Antibody mutations against a putative pterin-4-alpha-carbinolamine dehydratase

An arginine on one of the target's strands is the landmark of this site: in the starting model, antibody aspartates pair with its charge and a phenylalanine lies against it. The target is a putative pterin-4-alpha-carbinolamine dehydratase from Flavobacteriia, and the binder is an antibody Fv. All structures and outcomes here are computed, with no laboratory measurement behind them.

Target sequence: MEKLTEVQIAEKLKALPHWTFADGYLVSTFQFNDFKECFSAMSRIAFECESHGHHPDWSNRYNRLLIKLITHDAKGVTQKDFDLAGSIEECMISKG

Starting Fv: VH: QVQLVQSGAEVKKPGSSVKVSCKASGYVESDSDVHWVRQAPGQGLEWMGVILLDFGFTDYNQRFKGRVTITADESTSTAYMELSSLRSEDTAVYYCARYGDELEAVAYWGQGTLVTVSS VL: DIVMTQTPLSLSVTPGQPASISCRSSRSLPLSPGIWGLHWYLQKPGQSPQLLIYKASNRHIGVPDRFSGSGSGTDFTLKISRVEAEDVGVYYCSQLLSTPMTFGQGTKLEIK

A model of the two together, with the target as the first chain:
């Protein structure tokens, strides 16, 4: 999987309104009503990660979730990162 | 009510650095993101960067990459922004601003710190 | 970067008359389903910016009900139903859906 250029990343980010490119990563933060809603979302995301064979660098504090995506083998962001980001967004649509 | 108090005005020479402080008082202290925004005389607002206190994560406007450093000291409820290699076009009022979690918007602004860069 | 474009950039209004400010973003600003990540700030002369409207249509505490926000997607509007002298200043729309946080150019409101 080839590393995307910044121009390609900027174009693809048009479809991912919650995401930005920072320090070599696709980055997003999410906020939930409480910890259990955050953890429930993380659980749903975990199943998507396994389905994709691709996993985030992420952190959770109470009701906040920071997600960073990169493809280590490519030493940059690839289409795999965008595919997973899209699946993560789908998980957020059904937060309730 | 959150109150943000910034350090005083500074006059600096080109090539030097400035470090502006922003101390939070009142009820909001810990977890809200701290943003830095500047405004050159007669100009609009320009975002410089943010520190996510929850995560210790910083993100900077690429226009300042390499020149801006944002840090925080939670024991004193104080955030800092340091801008290095100052130029005359860095003359501006520098604001700290904090995110209001329940509003999901930047809501609380410091009084601003005028930094004048002149030879 | 998400570009925020305001029109008009200057507005001169007779007291008691309505005012309207438009903000257009270079891409859609969905924060969550049905919720838009577009905010309005007022900077009165000599003061720091203050939050006026958050998430497109919600008035911040202490903001008079003559201020209202509306819009969706890429197009947003701030309206003042009856302009008062204390409304003088520069109005900015802004997004923080993604970094960098960006602002419109500002709309300076003056009293005729």
């Amino acid at each position: 999987m080839e590393k995307l250029t910044e121009v390609q990343i900027a174009e693809k980010l048009k479809a991912l309104p919650h995401w930005t490119f920072a320090d070599g990563y696709l980055v997003s933060t999410f906020q939930f009503n409480d910890f259990k809603e955050c953890f429930s979302a993380m659980s749903r995301i975990a199943f998507e990660c396994e389905s994709h064979g691709h996993h985030p660098d992420w952190s959770n504090r109470y009701n906040r979730l920071l997600i960073k995506l990169i493809t280590h083998d490519a030493k940059g962001v690839t289409q795999k990162d965008f595919d997973l980001a899209g699946s993560i967004e789908e998980c957020m649509i059904s937060k309730g | 009510q959150v109150q943000l108090v910034q350090s005083g005005a500074e006059v600096k020479k080109p090539g030097s650095s400035v470090k502006v402080s922003c101390k939070a008082s009142g009820y909001v202290e810990s977890d809200s993101d701290v943003h830095w925004v500047r405004q050159a005389p007669g100009q609009g607002l320009e975002w410089m960067g943010v520190i996510l206190l929850d995560f210790g994560f910083t993100d900077y406007n690429q226009r300042f990459k390499g020149r801006v450093t944002i840090t925080a000291d939670e024991s004193t409820s104080t955030a800092y922004m340091e801008l290095s290699s100052l130029r005359s076009e860095d003359t501006a009022v520098y604001y700290c601003a904090r995110y209001g979690d329940e509003l999901e918007a930047v809501a609380y602004w410091g009084q601003g710190t005028l930094v004048t860069v002149s030879s | 970067d998400i570009v925020m474009t305001q029109t008009p950039l200057s507005l001169s209004v007779t007291p008691g008359q309505p005012a309207s400010i438009s903000c257009r973003s270079s891409r859609s600003l969905p924060l969550s389903p049905g919720i838009w990540g577009l905010h309005w700030y007022l900077q009165k002369p000599g003061q720091s910016p203050q939050l006026l409207i958050y998430k497109a249509s919600n008035r911040h505490i202490g903001v008079p009900d003559r201020f209202s926000g509306s819009g969706s997607g890429t197009d947003f509007t701030l309206k003042i139903s009856r302009v008062e002298a204390e409304d003088v200043g520069v109005y900015y729309c802004s997004q923080l859906l993604s970094t960098p946080m960006t602002f419109g150019q500002g709309t300076k409101l003056e009293i005729k």

Antibody residues are marked HC (heavy chain) or LC (light chain) and numbered sequentially along each chain. Unmarked residues, such as that arginine, R64, belong to the target. Each variant is made from and compared with the baseline, the best design so far.

1. HC F57→V shrinks a CDR-H2 residue that rests on V27, L66 and K68. The result is a large predicted loss, and the complex cannot be modelled with confidence. Valine is probably too short to cover the strand surface that the ring spans.

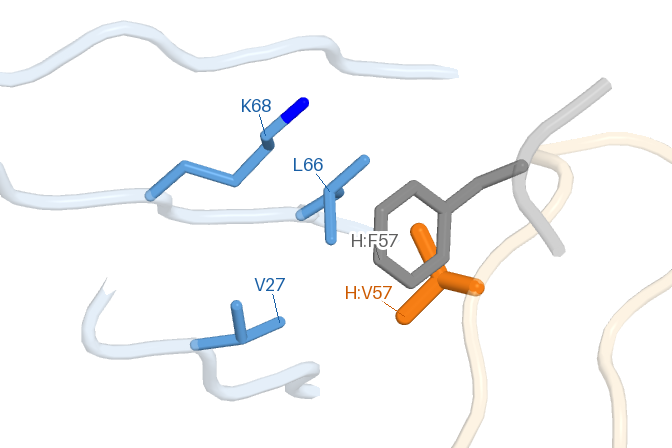
HC F57→V, with the old side chain in gray, the new one in orange, and target V27, L66 and K68 in blue. Each close-up shows one of several predicted models, with close polar atoms joined by dashes; the description keeps to bonds found in a majority of the models.

2. LC L31→E puts an acid at a CDR-L1 position whose backbone hydrogen-bonds to H18. The ranking is essentially unchanged, so the baseline stays. The glutamate finds no lasting partner, but LC R27 now meets P17 and LC I35 meets H18, perhaps offsetting the missing bond.

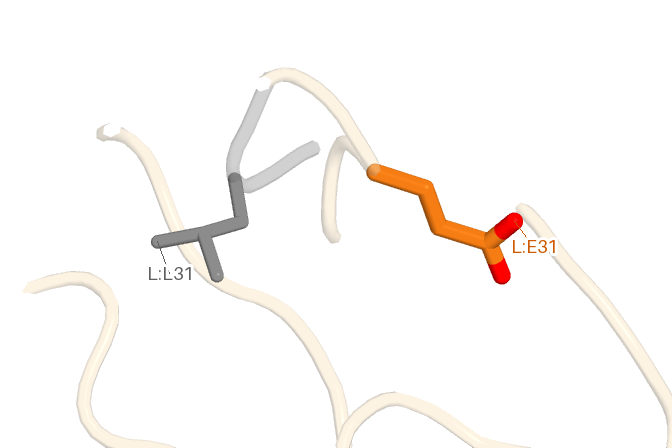
LC L31→E, with the old binder overlaid on the new pose and no target residue near enough to draw.

3. HC D33→Y, HC F55→Y and LC S32→T come together. The aspartate forms a salt bridge with R64, the phenylalanine nestles among S59, N60, R61, R64, L65 and L66, and the serine has no regular contact. This variant ranks far lower and yields no reliable pose. Losing the charge pair or crowding in a hydroxyl could each be responsible.

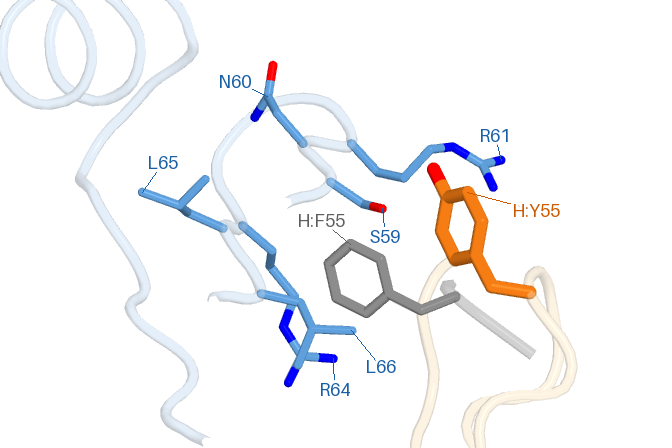
HC F55→Y, overlaid on the earlier pose, among target S59, N60, R61, R64, L65 and L66.

4. HC D31→Y and HC L52→V alter residues that graze R64 and T29, respectively, while LC R27→Q replaces a hydrogen-bond donor to the L13 backbone. The set is predicted to destabilize the complex severely. With no trustworthy placement of the antibody, contacts cannot tell us why.

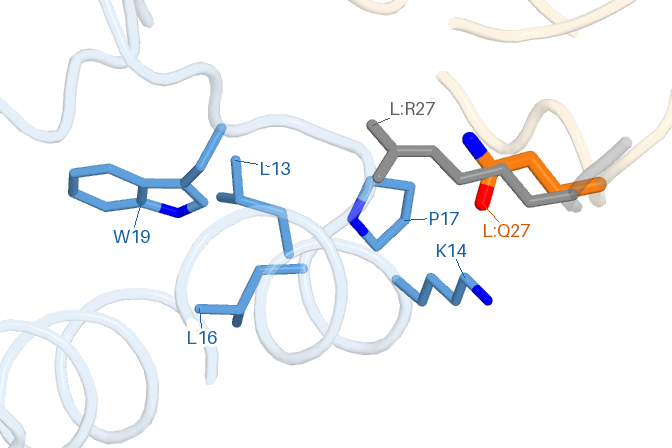
LC R27→Q near target L13, K14, L16, P17 and W19.

5. HC Y99→K and LC S32→Q change residues without settled contacts, and LC L97→V trims a leucine lying on P17. This is a predicted gain, and all three enter the baseline. LC Q32 hydrogen-bonds to the Q31 backbone, LC V97 touches P17 and H18, and LC P33 reaches G96. These additions may outweigh the repulsion expected from placing HC K99 near R64.

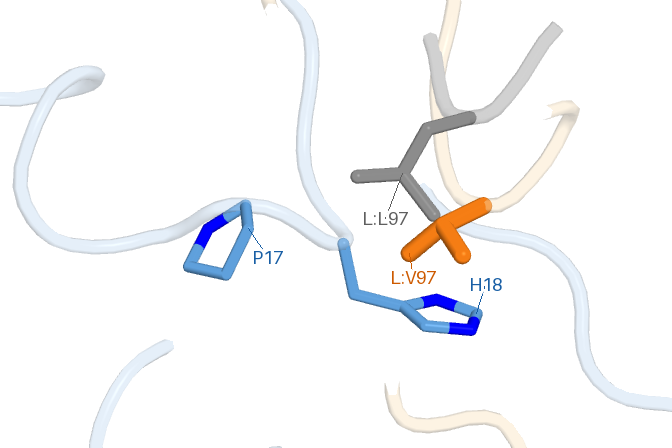
LC L97→V beside target P17 and H18.

6. LC Q32→S, LC P33→E and LC T99→Y replace, in order, a hydrogen bond to the Q31 backbone, a contact with G96 and a hydrogen bond to T20. The variant ranks lower. None of the new residues holds onto the target, and fresh contacts from HC D59 to T20 and LC S98 to P17 apparently fail to compensate.

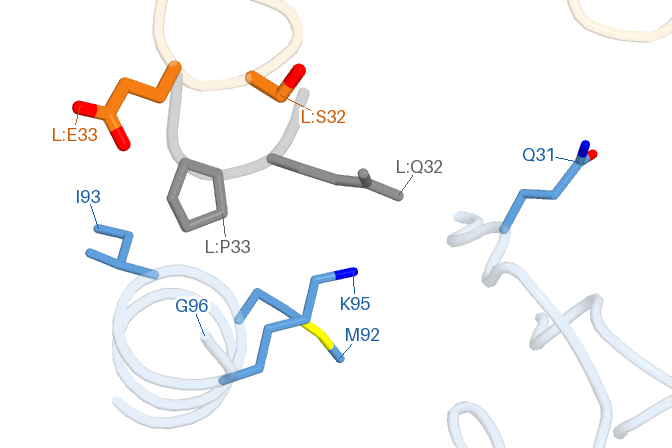
LC P33→E and LC Q32→S near target Q31, M92, I93 and G96.

7. HC D101→N neutralizes a CDR-H3 aspartate that has no persistent contact in the current baseline. The mutation is predicted to stabilize the complex and is kept. The residue's backbone regains a hydrogen bond to Q31 seen in the starting model. Since the shape hardly changes, removing the charge may help the loop settle.

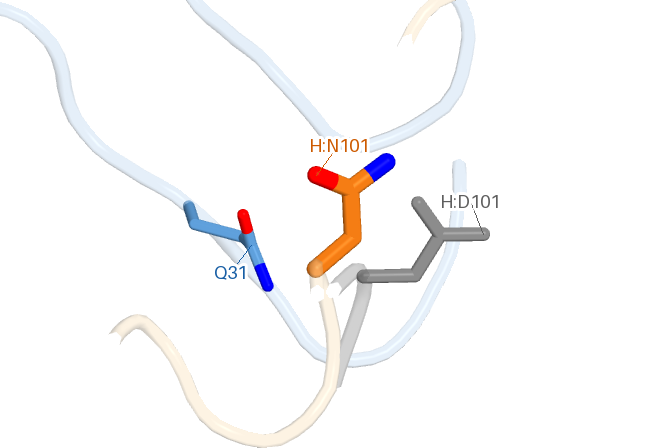
HC D101→N beside target Q31.

8. HC K99→Y, LC Q32→V and LC V97→L change the lysine near R64, a glutamine brushing Q31 and I93, and a valine against H18. A large predicted loss follows. The tyrosine only skims Q31, LC V32 finds no partner, and the leucine covers P17 and H18. CDR-L1 gains hydrogen bonds to K14 and H18, but LC P30 leaves I93. These mixed changes do not explain so large a drop.

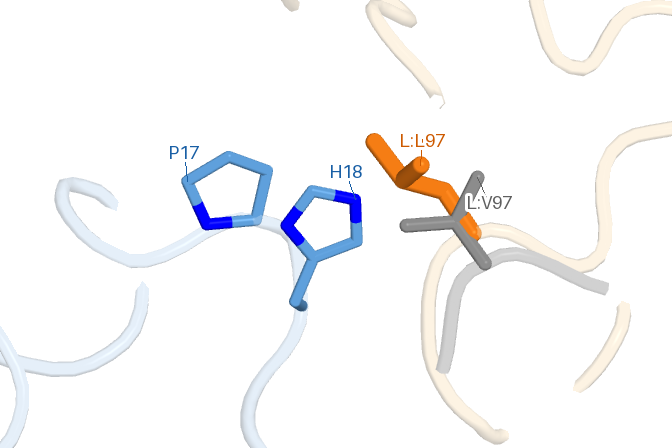
LC V97→L next to target P17 and H18.

9. HC D59→Y enlarges a residue that grazes T20 and A22, HC N101→H changes one bonded to Q31, and LC P33→D removes a proline resting on I93 and G96. The combination ranks lower. Although the tyrosine covers T20, A22 and V27, the histidine and aspartate are disengaged, and HC D54 stops packing against R61 and R64. Those losses plausibly cost more than the new ring supplies.

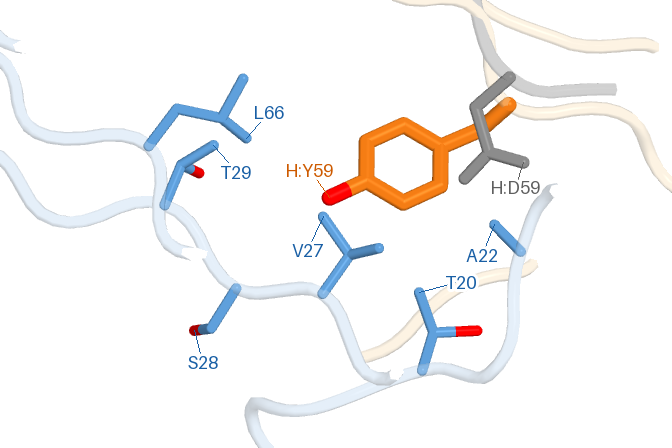
HC D59→Y with target T20, A22, V27 and their neighbours.

10. LC L31→E, LC Q32→V and LC P100→T alter loosely engaged positions: the leucine skims H18 and I93, the glutamine skims Q31 and I93, and the proline has no stable contact. The variant ranks higher and becomes the baseline. The pose shifts, seating LC V32 among H18, F30, M92 and I93, while the other new residues touch only lightly. HC K99 also gains a hydrogen bond to Q31. Valine suits this largely hydrophobic patch, but it misses the patch in variant 8, so its fit probably depends on the surrounding sequence.

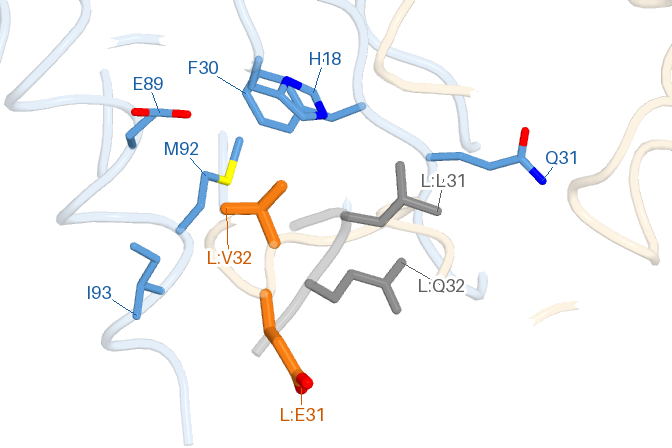
LC Q32→V and LC L31→E near target H18, F30, M92 and I93.

11. HC F57→W enlarges the ring over V27, L66 and K68, LC V97→T adds a hydroxyl by H18, and LC T99→V removes one at the fringe of T20 and T29. The outcome is a predicted loss. Tryptophan contacts A22 and V27 but gives up L66 and K68, and HC N101 loses its Q31 bond. Both LC positions keep their contacts, making the larger ring a reasonable suspect.

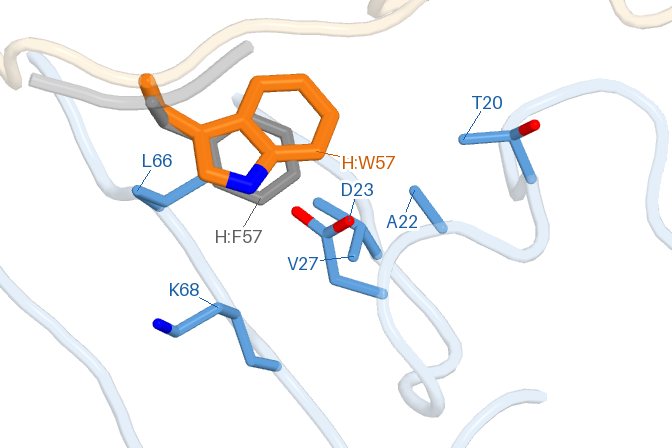
HC F57→W near target A22, V27, L66 and K68.

12. HC S30→P stiffens a CDR-H1 position with no consistent target contact. The prediction is neutral, and the mutation is not kept. Proline also stays clear of the target, which likely explains the indifference.

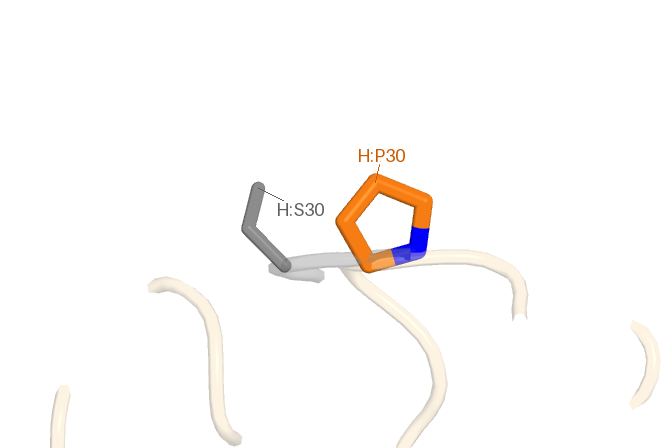
HC S30→P, with no target residue close enough to show.

13. LC E31→V, LC S98→L and LC T99→N are combined. The glutamate brushes I93 and the threonine brushes T20 and T29, whereas the serine sits against H18 and hydrogen-bonds to the side chain and backbone of T29. The variant ranks far lower. Leucine spreads over H18, W19, T20, S28 and T29, asparagine bonds to T29, and valine stays peripheral. Meanwhile HC F57 loses L66 and LC V97 loses H18. Swapping a small hydrogen-bonding group for bulk may disturb the wider fit.

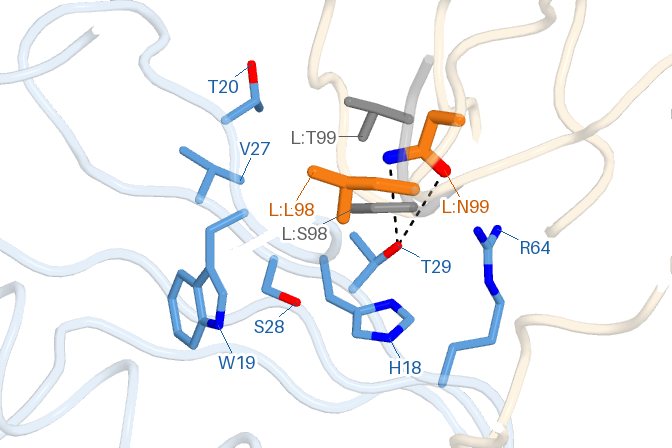
LC S98→L and LC T99→N near target H18, W19, T20, S28 and T29.

14. HC F57→V returns on the current baseline, where the ring still covers V27, L66 and K68. It is predicted to destabilize the complex, though less sharply than in variant 1. Valine scarcely reaches L66, and HC F55 loses L65. As a lone mutation, this is good evidence that the ring's reach matters.

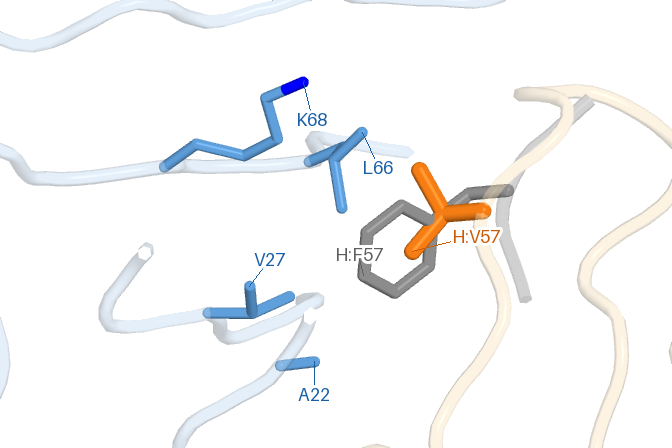
HC F57→V with target A22, V27, L66 and K68.

15. HC F55→W and HC F57→R replace the rings beside R64 and over V27, L66 and K68, while LC G34→L changes a glycine bonded backbone to backbone with Q31. The predicted loss is large. Tryptophan adds a hydrogen bond to S59 but leaves N60, arginine keeps only V27 and L66, and both LC L34 and HC N101 lose their Q31 bonds. Repulsion from K68 and reduced loop flexibility are possible causes.

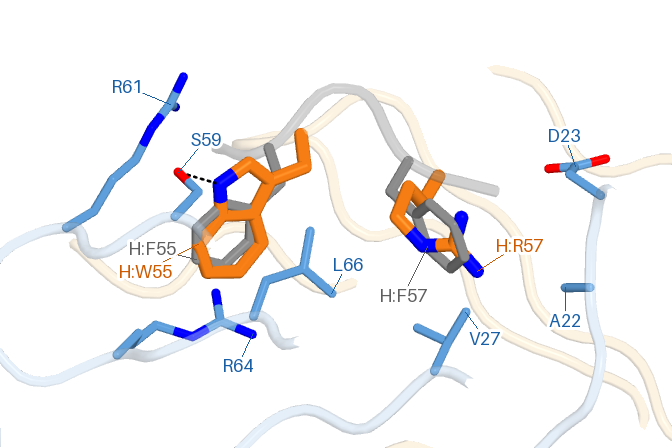
HC F55→W and HC F57→R near target V27, S59, R61, R64 and L66.

16. HC L52→M changes a residue skimming T29 and L66, and LC G34→A and LC S98→P change the hydrogen-bond partners of Q31 and T29, respectively. This set ranks lower. Methionine meets T29, alanine meets F30, and proline lies against H18 and S28, but the old hydrogen bonds disappear. Nonpolar contact seems a poor substitute for them.

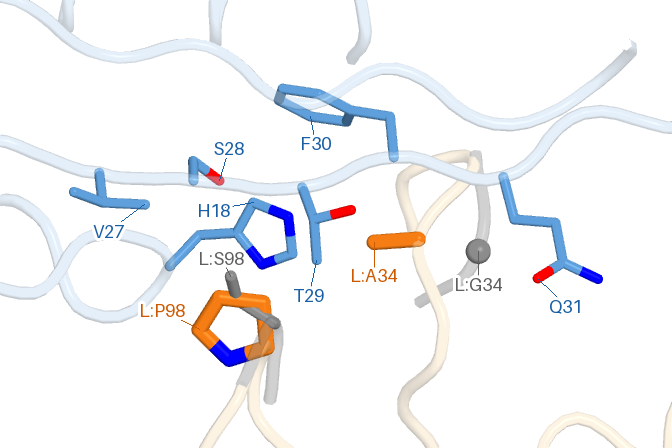
LC S98→P and LC G34→A near target H18, S28, T29, F30 and Q31.

17. HC F55→W, HC N101→S and LC S98→R alter the ring beside R64, a backbone partner of Q31 and the serine bonded to T29. They give a predicted loss. Tryptophan bonds to S59, and arginine bonds to S28 and the T29 backbone and pairs with E89. However, the pose shifts, HC S101 only grazes Q31, HC F57 leaves L66 and LC V32 leaves M92. The larger side chains may win their contacts at the expense of existing ones.

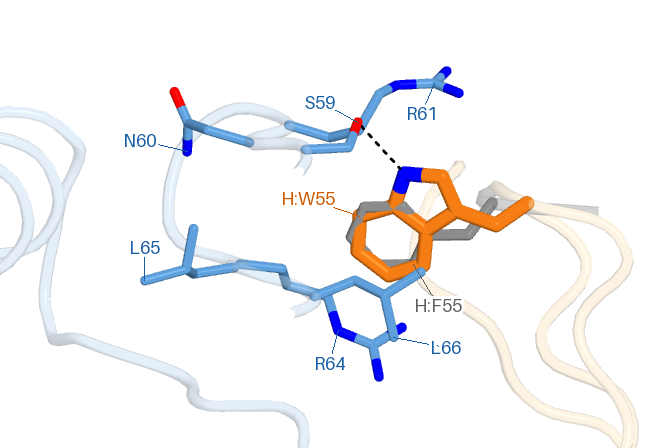
HC F55→W among target S59, N60, R61, R64, L65 and L66.

18. LC L29→P changes a residue with no regular contact, while LC I35→T and LC V97→L change residues lying against H18. The variant is predicted to stabilize the complex, and all three are kept. Leucine spans P17 and H18, the new proline and threonine stay off the target, and LC P30 gains contact with E89. A better-shaped CDR-L1 may contribute; the leucine cannot take sole credit, since it also appears in variant 8.

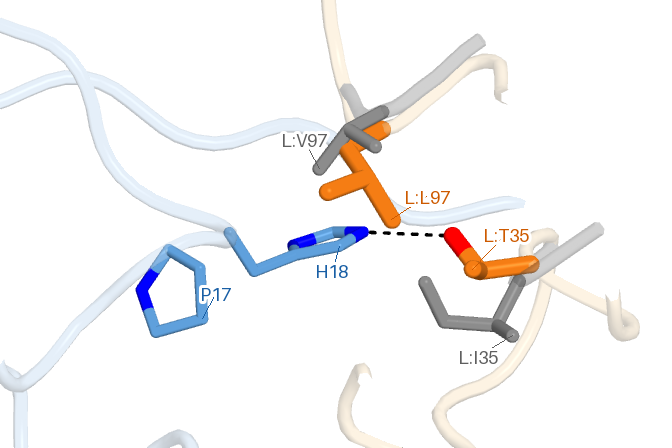
LC V97→L and LC I35→T beside target P17 and H18.

Variant 18 is the best design overall, ranking far above the start with a confidently predicted interface. It carries HC Y99→K, HC D101→N, LC L29→P, LC L31→E, LC S32→V, LC I35→T and LC P100→T, with LC L97 back to its original identity.

Final Fv: VH: QVQLVQSGAEVKKPGSSVKVSCKASGYVESDSDVHWVRQAPGQGLEWMGVILLDFGFTDYNQRFKGRVTITADESTSTAYMELSSLRSEDTAVYYCARKGNELEAVAYWGQGTLVTVSS VL: DIVMTQTPLSLSVTPGQPASISCRSSRSPPEVPGTWGLHWYLQKPGQSPQLLIYKASNRHIGVPDRFSGSGSGTDFTLKISRVEAEDVGVYYCSQLLSTTMTFGQGTKLEIK

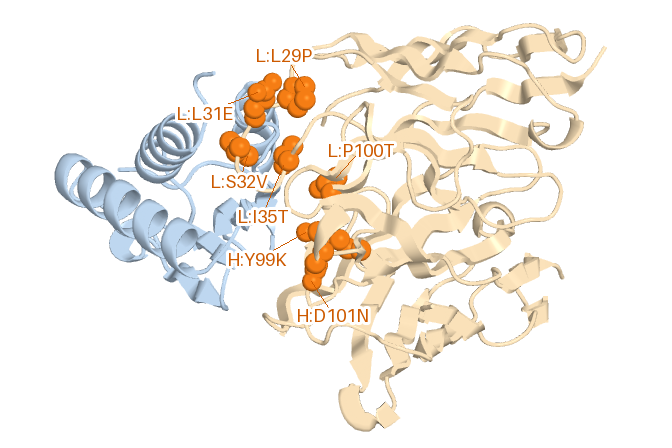
The final complex, with the target in pale blue, the binder in pale orange and side chains that differ from the start as orange spheres.

Around R64, the predictions favor acids at HC D33 and HC D54 for salt bridges, with phenylalanines at HC F55 and HC F57 covering the adjoining strands. The case for HC F57 is the clearest, because valine alone ranks lower on both baselines tested. Other replacements of either ring also rank lower, though always alongside further mutations.

Along T29 and Q31, the models favor hydrogen bonding: a small hydroxyl at LC S98, glycine at LC G34, and neutral asparagine over aspartate at HC N101. HC K99 also bonds to Q31 and is tolerated despite its nearness to R64. Toward P17, H18, F30, M92 and I93, they favor modest nonpolar side chains, supplied by LC P30, LC V32, LC P33 and LC L97.

The predictions argue against shrinking HC F57 and, less directly, against enlarging either phenylalanine, putting an acid at LC P33, or adding bulk at LC G34 or LC S98. At this site, extra contacts from a larger residue often come with the loss of established ones elsewhere.